Designing a nanobody against the regulator protein FrmR

The starting design is a 118-residue nanobody that lies across helices of FrmR.

Target sequence: MPHSAEDKQRAITRLRRIRGQAEALERAVEAGSDCAPILQQLAAMRGAVHGLMTDLLDSHVRETLMAQPSAAPQALDETLTLLRSYLK

Starting nanobody: QVKLEESGGGLVQAGGSLRLSCAASGSVSSIRDIGWFRQAPGKEREFVADITWKDGTKYYADSVKGRFTIYRDNYKNTVYLQMNSLKPEDTAVYYCNAELSSTSGQYWGQGTQVTVSS

Modelled complex:
Amino acid sequence: MPHSAEDKQRAITRLRRIRGQAEALERAVEAGSDCAPILQQLAAMRGAVHGLMTDLLDSHVRETLMAQPSAAPQALDETLTLLRSYLK
Amino acid sequence: QVKLEESGGGLVQAGGSLRLSCAASGSVSSIRDIGWFRQAPGKEREFVADITWKDGTKYYADSVKGRFTIYRDNYKNTVYLQMNSLKPEDTAVYYCNAELSSTSGQYWGQGTQVTVSS
């Protein structure tokens, strides 16, 4: 979990964006919008959720690996890149 | 890296209009969304509106729906927020924010002050 105030605020900002998107989607459904626009909005919201997951995973791995005295910054970046590829 | 520069803020009377601009530069091909947040004194930064970069899908907070319009210029890397029927409670510093499609990158502009007098 992010421990710095800045990391927490970045995650909260992503959550507030996702909440705004969900509220807009709720209004579209209530208004009887067509399926295609609703699916387009859902796809965009999925992208925002994926971004939050990536951000939290990056923070977790960095904190975990940097807690070890022998952790190398280049190996950390390579590990994060690999993990991001699996979260696609 | 992405750089964001806001402009268009100012002082306006209630019922008036302003248009904010957010010009993006740098690695703009990596942008997933550009959105607007605002922060009034003593309050937390809140979501205002968002537009996806590729397909132009738009989202609005309930408090601004019907009054604000977000849109993108097809020839520029610039996102606009047209703010109509402004109210004193819209007074805040407005920030644009970009999130990237393939990394955890999040970028903010410097902010632009919007003041709505009653």

Numbering is sequential along each chain, not by an antibody scheme. The nanobody's CDR3 and framework meet the target's R10, T13, R14, R16 and R17, while CDR2 reaches Q21, A24, Q40, Q41 and A44. Every structure and effect on binding here is a model's prediction, plausible perhaps, but unmeasured. Each candidate makes substitutions in the nanobody and is compared with the reference, the best design so far.

1. Problem: D55 hydrogen-bonds to the target's Q40, and N97 to its R17. What follows from D to S at position 55 and N to Y at position 97? Solution: Predicted affinity decreases, and the model cannot place the nanobody reliably. Either substitution could disrupt a hydrogen bond.

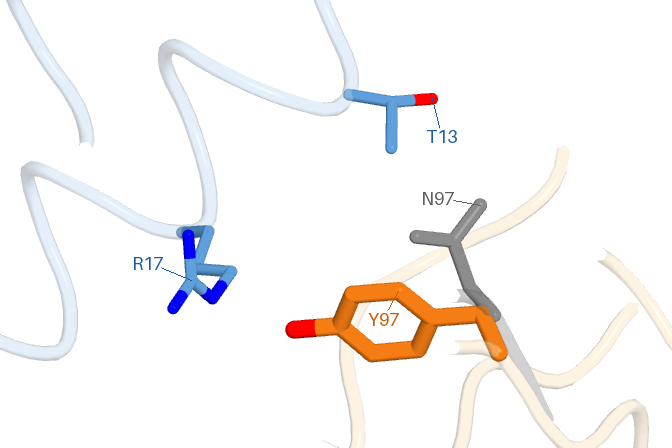
N to Y at position 97 beside T13 and R17, with the old side chain gray, the new one orange and target residues blue. Here and below, any dashes link polar atoms that lie close in one sampled model; the description keeps to bonds found in a majority of the models.

2. Problem: D50 forms a salt bridge with the target's R17 and a hydrogen bond with its Q21. What does D to A at position 50 do? Solution: It is expected to hurt, leaving the binding mode uncertain. Alanine can make neither bond, so this lone substitution suggests that the carboxylate matters.

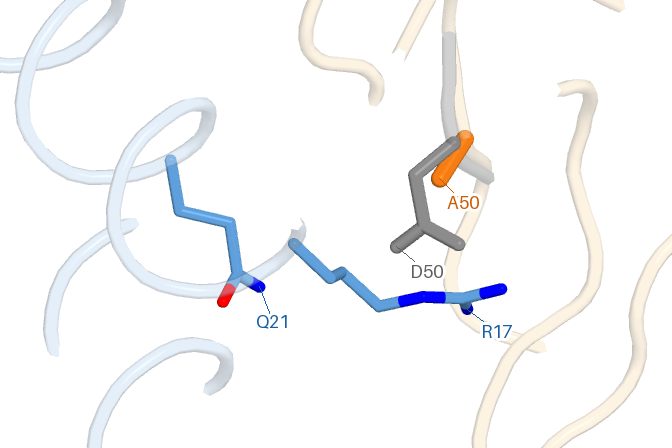
D to A at position 50, with the target's R17 and Q21.

3. Problem: E99 pairs with the target's R14 and R17, and Q106 rests against its R10 and T13. How about E to D at position 99 with Q to L at position 106? Solution: This is a predicted gain, and the candidate becomes the reference. D99 keeps both salt bridges, while L106 adds contact with R14, perhaps because leucine suits the hydrocarbon stems of arginines. The nanobody's R32 also moves away from the like-charged R14, though two hydrogen bonds elsewhere disappear. Neither substitution can take sole credit.

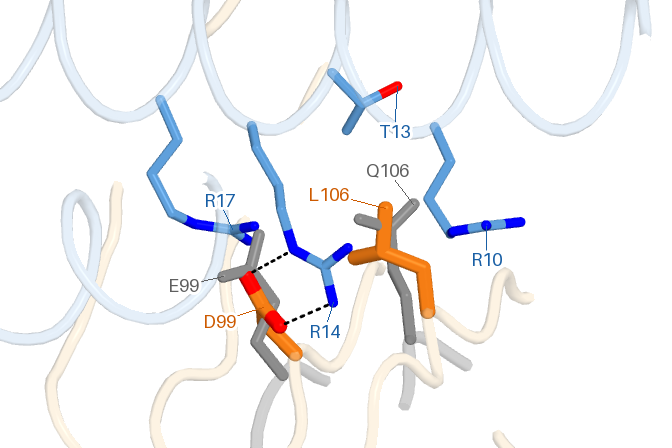
E to D at position 99 and Q to L at position 106, with the target's R10, T13, R14 and R17.

4. Problem: The nanobody's D55 now only grazes the target's Q40, and L106 covers its R10, T13 and R14. What of D to E at position 55 and L to Q at position 106? Solution: Predicted affinity falls, with no dependable arrangement of the complex. Giving up leucine's packing may be responsible, but so may the longer acid.

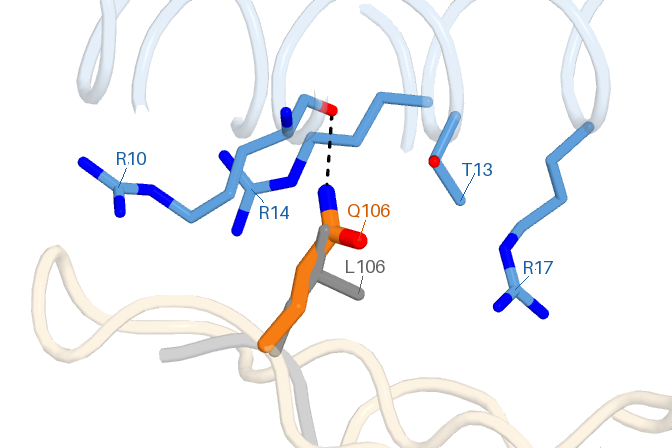
L to Q at position 106, with the target's R10, T13, R14 and R17.

5. Problem: S104 touches the target's D55 and bonds through its backbone to the target's R10. What comes of S to N at position 104? Solution: It is expected to help and is carried forward. N104 only brushes R10, so its own contacts do not explain the result. The loop may settle differently: neighbouring T103 gains hydrogen bonds to the target's R10 and D58. The nanobody's D33 also meets R17, while L106 leaves R14.

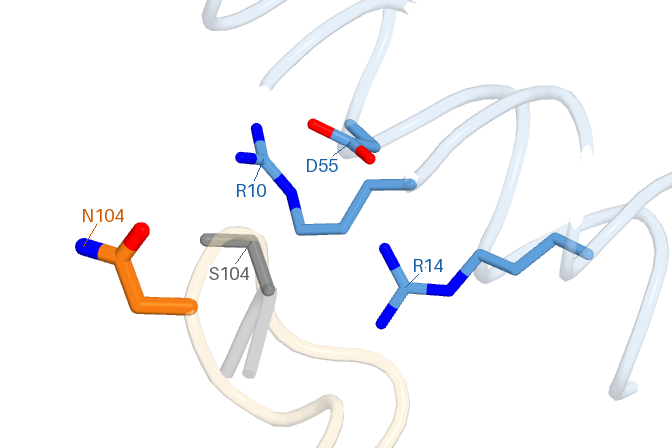
S to N at position 104, with the target's R10, R14 and D55.

6. Problem: The nanobody's D55 hydrogen-bonds to the target's Q40, and G105 skims its R14. What happens with D to E at position 55 and G to P at position 105? Solution: The predicted loss is large, and the placement is unreliable. Proline may forbid a backbone shape that glycine allows, although glutamate could contribute.

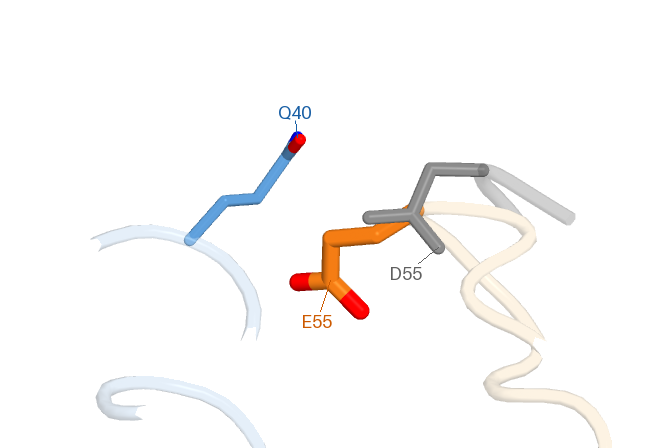
D to E at position 55, with the target's Q40.

7. Problem: Y59 lies against the target's Q21, A24, Q41 and A44 and bonds to the Q41 backbone. S101 lightly touches the target's R14, G47, G51 and T54. How do Y to R at position 59 and S to K at position 101 fare? Solution: Predicted affinity decreases sharply, and no trustworthy complex emerges. Likely costs are the missing aromatic ring and added positive charge facing an arginine-rich surface.

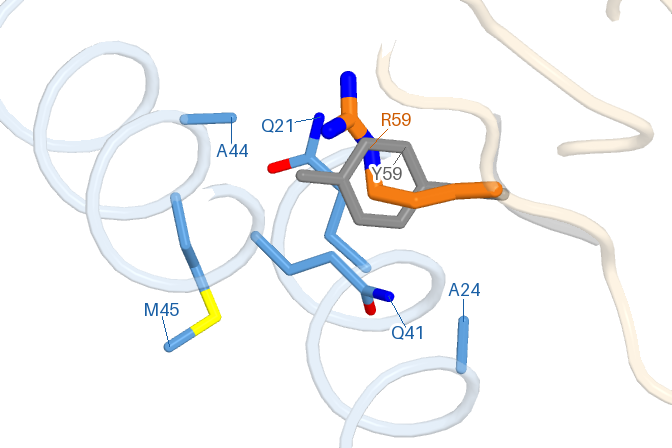
Y to R at position 59, with the target's Q21, A24, Q41, A44 and M45.

8. Problem: D99 makes salt bridges with the target's R14 and R17, and S101 sits at the edge of R14. What about D to Y at position 99 and S to Q at position 101? Solution: The pair is expected to hurt badly, and the model finds no convincing fit. Tyrosine cannot balance the arginines' charge, and glutamine may crowd the loop.

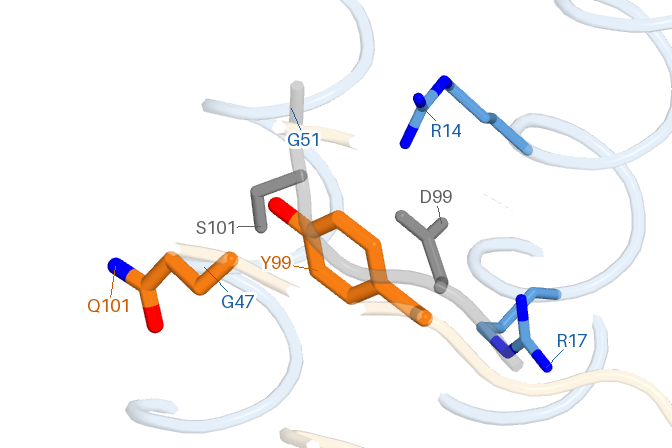
D to Y at position 99 and S to Q at position 101, with the target's R14, R17, G47 and G51.

9. Problem: The nanobody's D55 bonds to the target's Q40, and L106 leans on its R10 and T13. What results from D to I at position 55 and L to D at position 106? Solution: A large predicted loss follows, with the docking in doubt. Isoleucine's side chain cannot hydrogen-bond, and aspartate, despite the nearby arginines, may be a poor replacement for nonpolar packing.

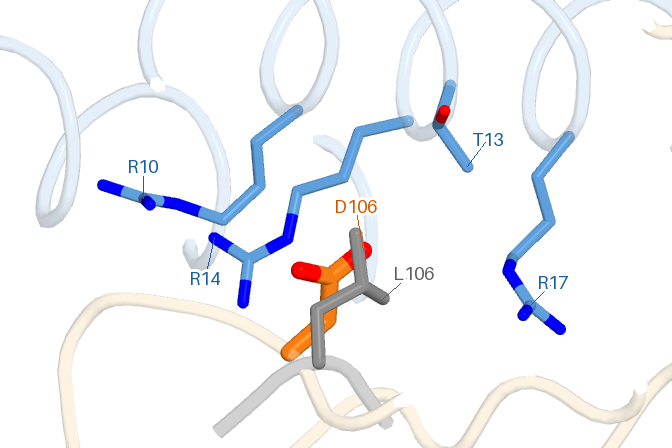
L to D at position 106, with the target's R10, T13, R14 and R17.

10. Problem: S101 and G105 both make glancing contact with the target's R14. What do S to K at position 101 and G to P at position 105 bring? Solution: Predicted affinity drops steeply, without a reliable placement. Charge repulsion or a stiffened loop could explain it, but neither substitution is tested alone.

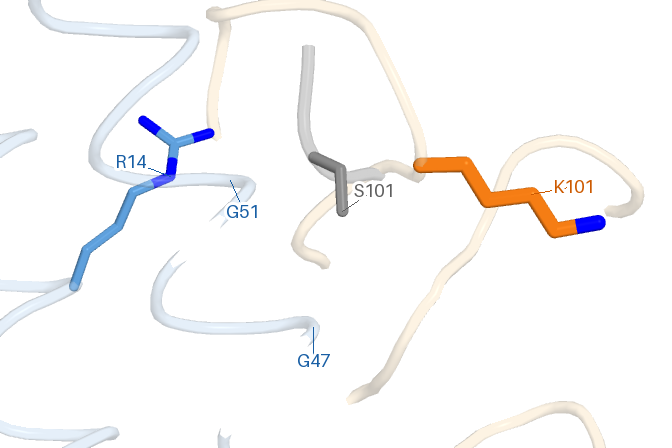
S to K at position 101, with the target's R14, G47 and G51.

11. Problem: N97 hydrogen-bonds to the target's R17, and T103 to its R10 and D58. How does the design respond to N to L at position 97 and T to I at position 103? Solution: These are expected to hurt greatly, and the binding geometry is unresolved. Both remove polar side chains, plausibly leaving charged target groups without partners.

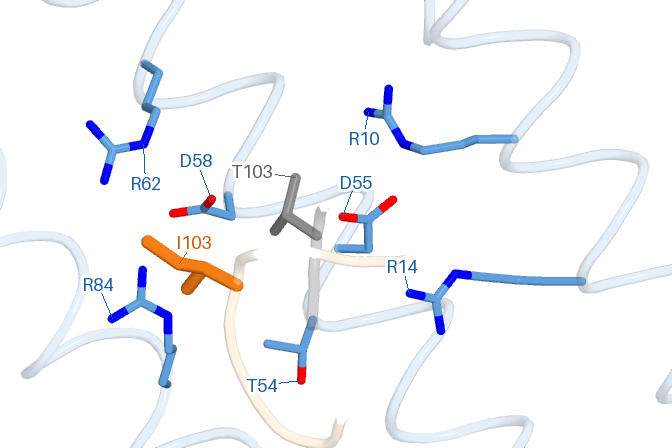
T to I at position 103, with target residues including R10, R14, D55 and D58.

12. Problem: D50 engages the target's R17 and Q21, and the S102 backbone bonds to its R14. What is the effect of D to W at position 50 and S to T at position 102? Solution: The predicted loss is severe, with no credible docking. Tryptophan, like alanine, removes the charge that pairs with R17, a likely cause, though threonine may share the blame.

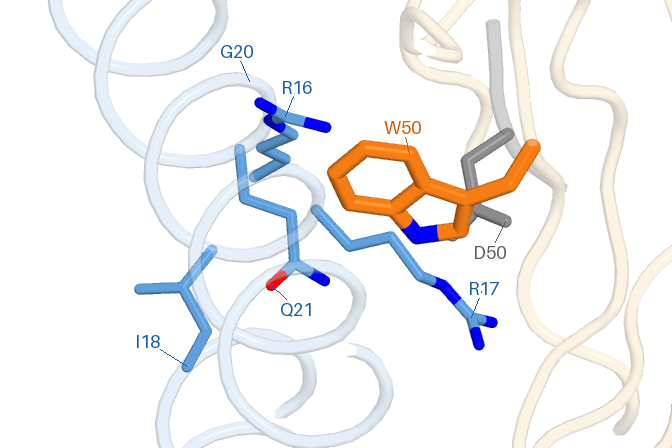
D to W at position 50, with the target's R16, R17, I18, G20 and Q21.

13. Problem: Y59 spans the target's Q21, A24, Q41 and A44, while S101 lies loosely by its R14. Where do Y to E at position 59 and S to N at position 101 lead? Solution: Predicted affinity decreases greatly, and the orientation is uncertain. Both charges now fare poorly at position 59, hinting that the ring matters, but both candidates also alter position 101.

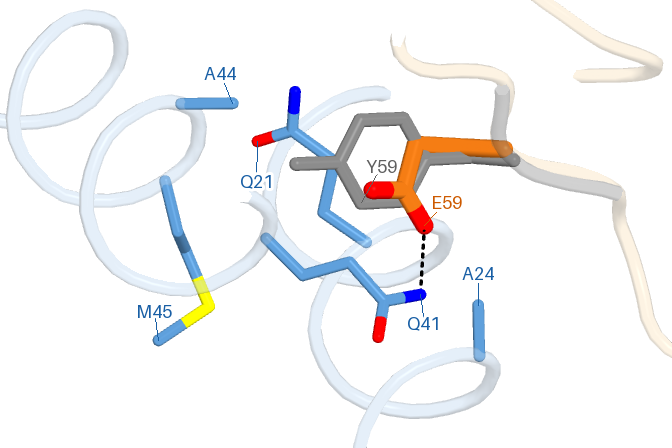
Y to E at position 59, with the target's Q21, A24, Q41, A44 and M45.

14. Problem: D33 in CDR1 touches the target's R17, and T57 bonds to its Q40 and contacts Q41. What follows from D to F at position 33 and T to L at position 57? Solution: A large predicted gain makes this the reference. F33 reaches the target's R17, Q21, A44 and A48, and L57 lies along Q40 and Q41. The nanobody's K58 gains a backbone bond to Q41, and Y59 shifts from A44 to M45. Burying more nonpolar surface probably outweighs the lost polar contacts, though the two contributions cannot be separated.

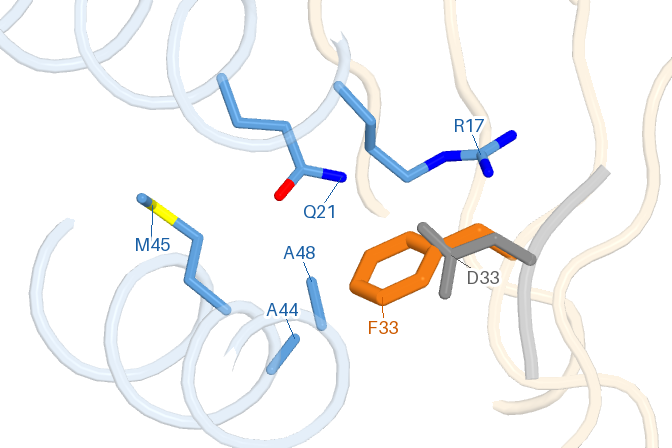
D to F at position 33, with the target's R17, Q21, A44, M45 and A48.

15. Problem: D50 still pairs with the target's R17, and Y59 covers its Q21, A24, Q41 and M45. What of D to Y at position 50 and Y to S at position 59? Solution: Predicted affinity is much lower. Y50 hydrogen-bonds to Q21 and Q41 but forms no salt bridge, and S59 scarcely reaches the target. The nanobody's F33 and F37 also lose contacts. The new bonds apparently cannot repay the lost charge and packing.

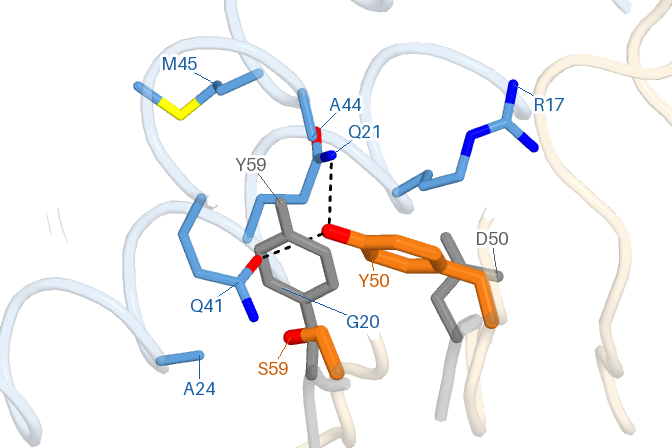
D to Y at position 50 and Y to S at position 59, with the target's R17, G20, Q21, A24, Q41, A44 and M45.

16. Problem: D50 bonds to the target's R17 and Q21, and G105 just meets its R14. How do D to Y at position 50 and G to W at position 105 fare? Solution: They are expected to hurt substantially, and the model settles on no clear complex. The salt bridge is again forfeited, and tryptophan may not fit where glycine does.

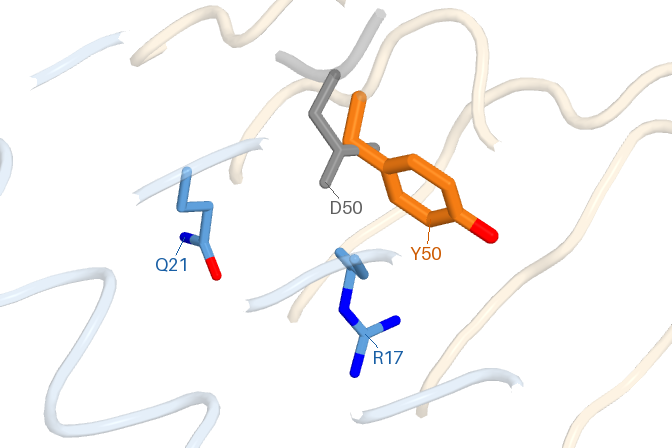
D to Y at position 50, with the target's R17 and Q21.

The best design overall is candidate 14, carrying F33, L57, D99, N104 and L106. Its predicted affinity is far above the starting design's, with moderate confidence in the modelled interface.

Final nanobody: QVKLEESGGGLVQAGGSLRLSCAASGSVSSIRFIGWFRQAPGKEREFVADITWKDGLKYYADSVKGRFTIYRDNYKNTVYLQMNSLKPEDTAVYYCNADLSSTNGLYWGQGTQVTVSS

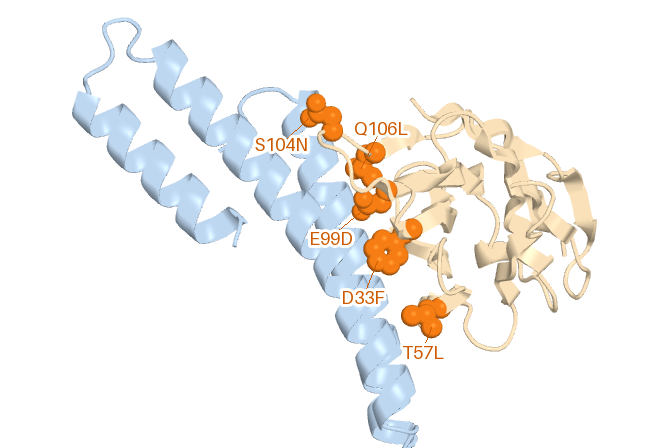
The final complex, with the target pale blue, the nanobody pale orange and side chains that differ from the start as orange spheres.

The predictions favor a binder that meets FrmR's arginines with well-placed acids: D50 for R17, D99 for R14 and framework E44 for R16, with N97 adding a hydrogen bond to R17. Around these they favor aromatic or nonpolar side chains: F33 over the target's A44 and A48, L57 along Q40 and Q41, Y59 across Q21, A24 and M45, and L106 against R10, T13 and R14. Asparagine is preferred to serine at binder position 104, perhaps through loop shape.

They disfavor removing the acids at binder positions 50 and 99, replacing Y59 or the polar D55, N97 and T103, enlarging S101 or G105, and making position 106 polar. Of these warnings, only the one for D50 rests on a substitution tested alone.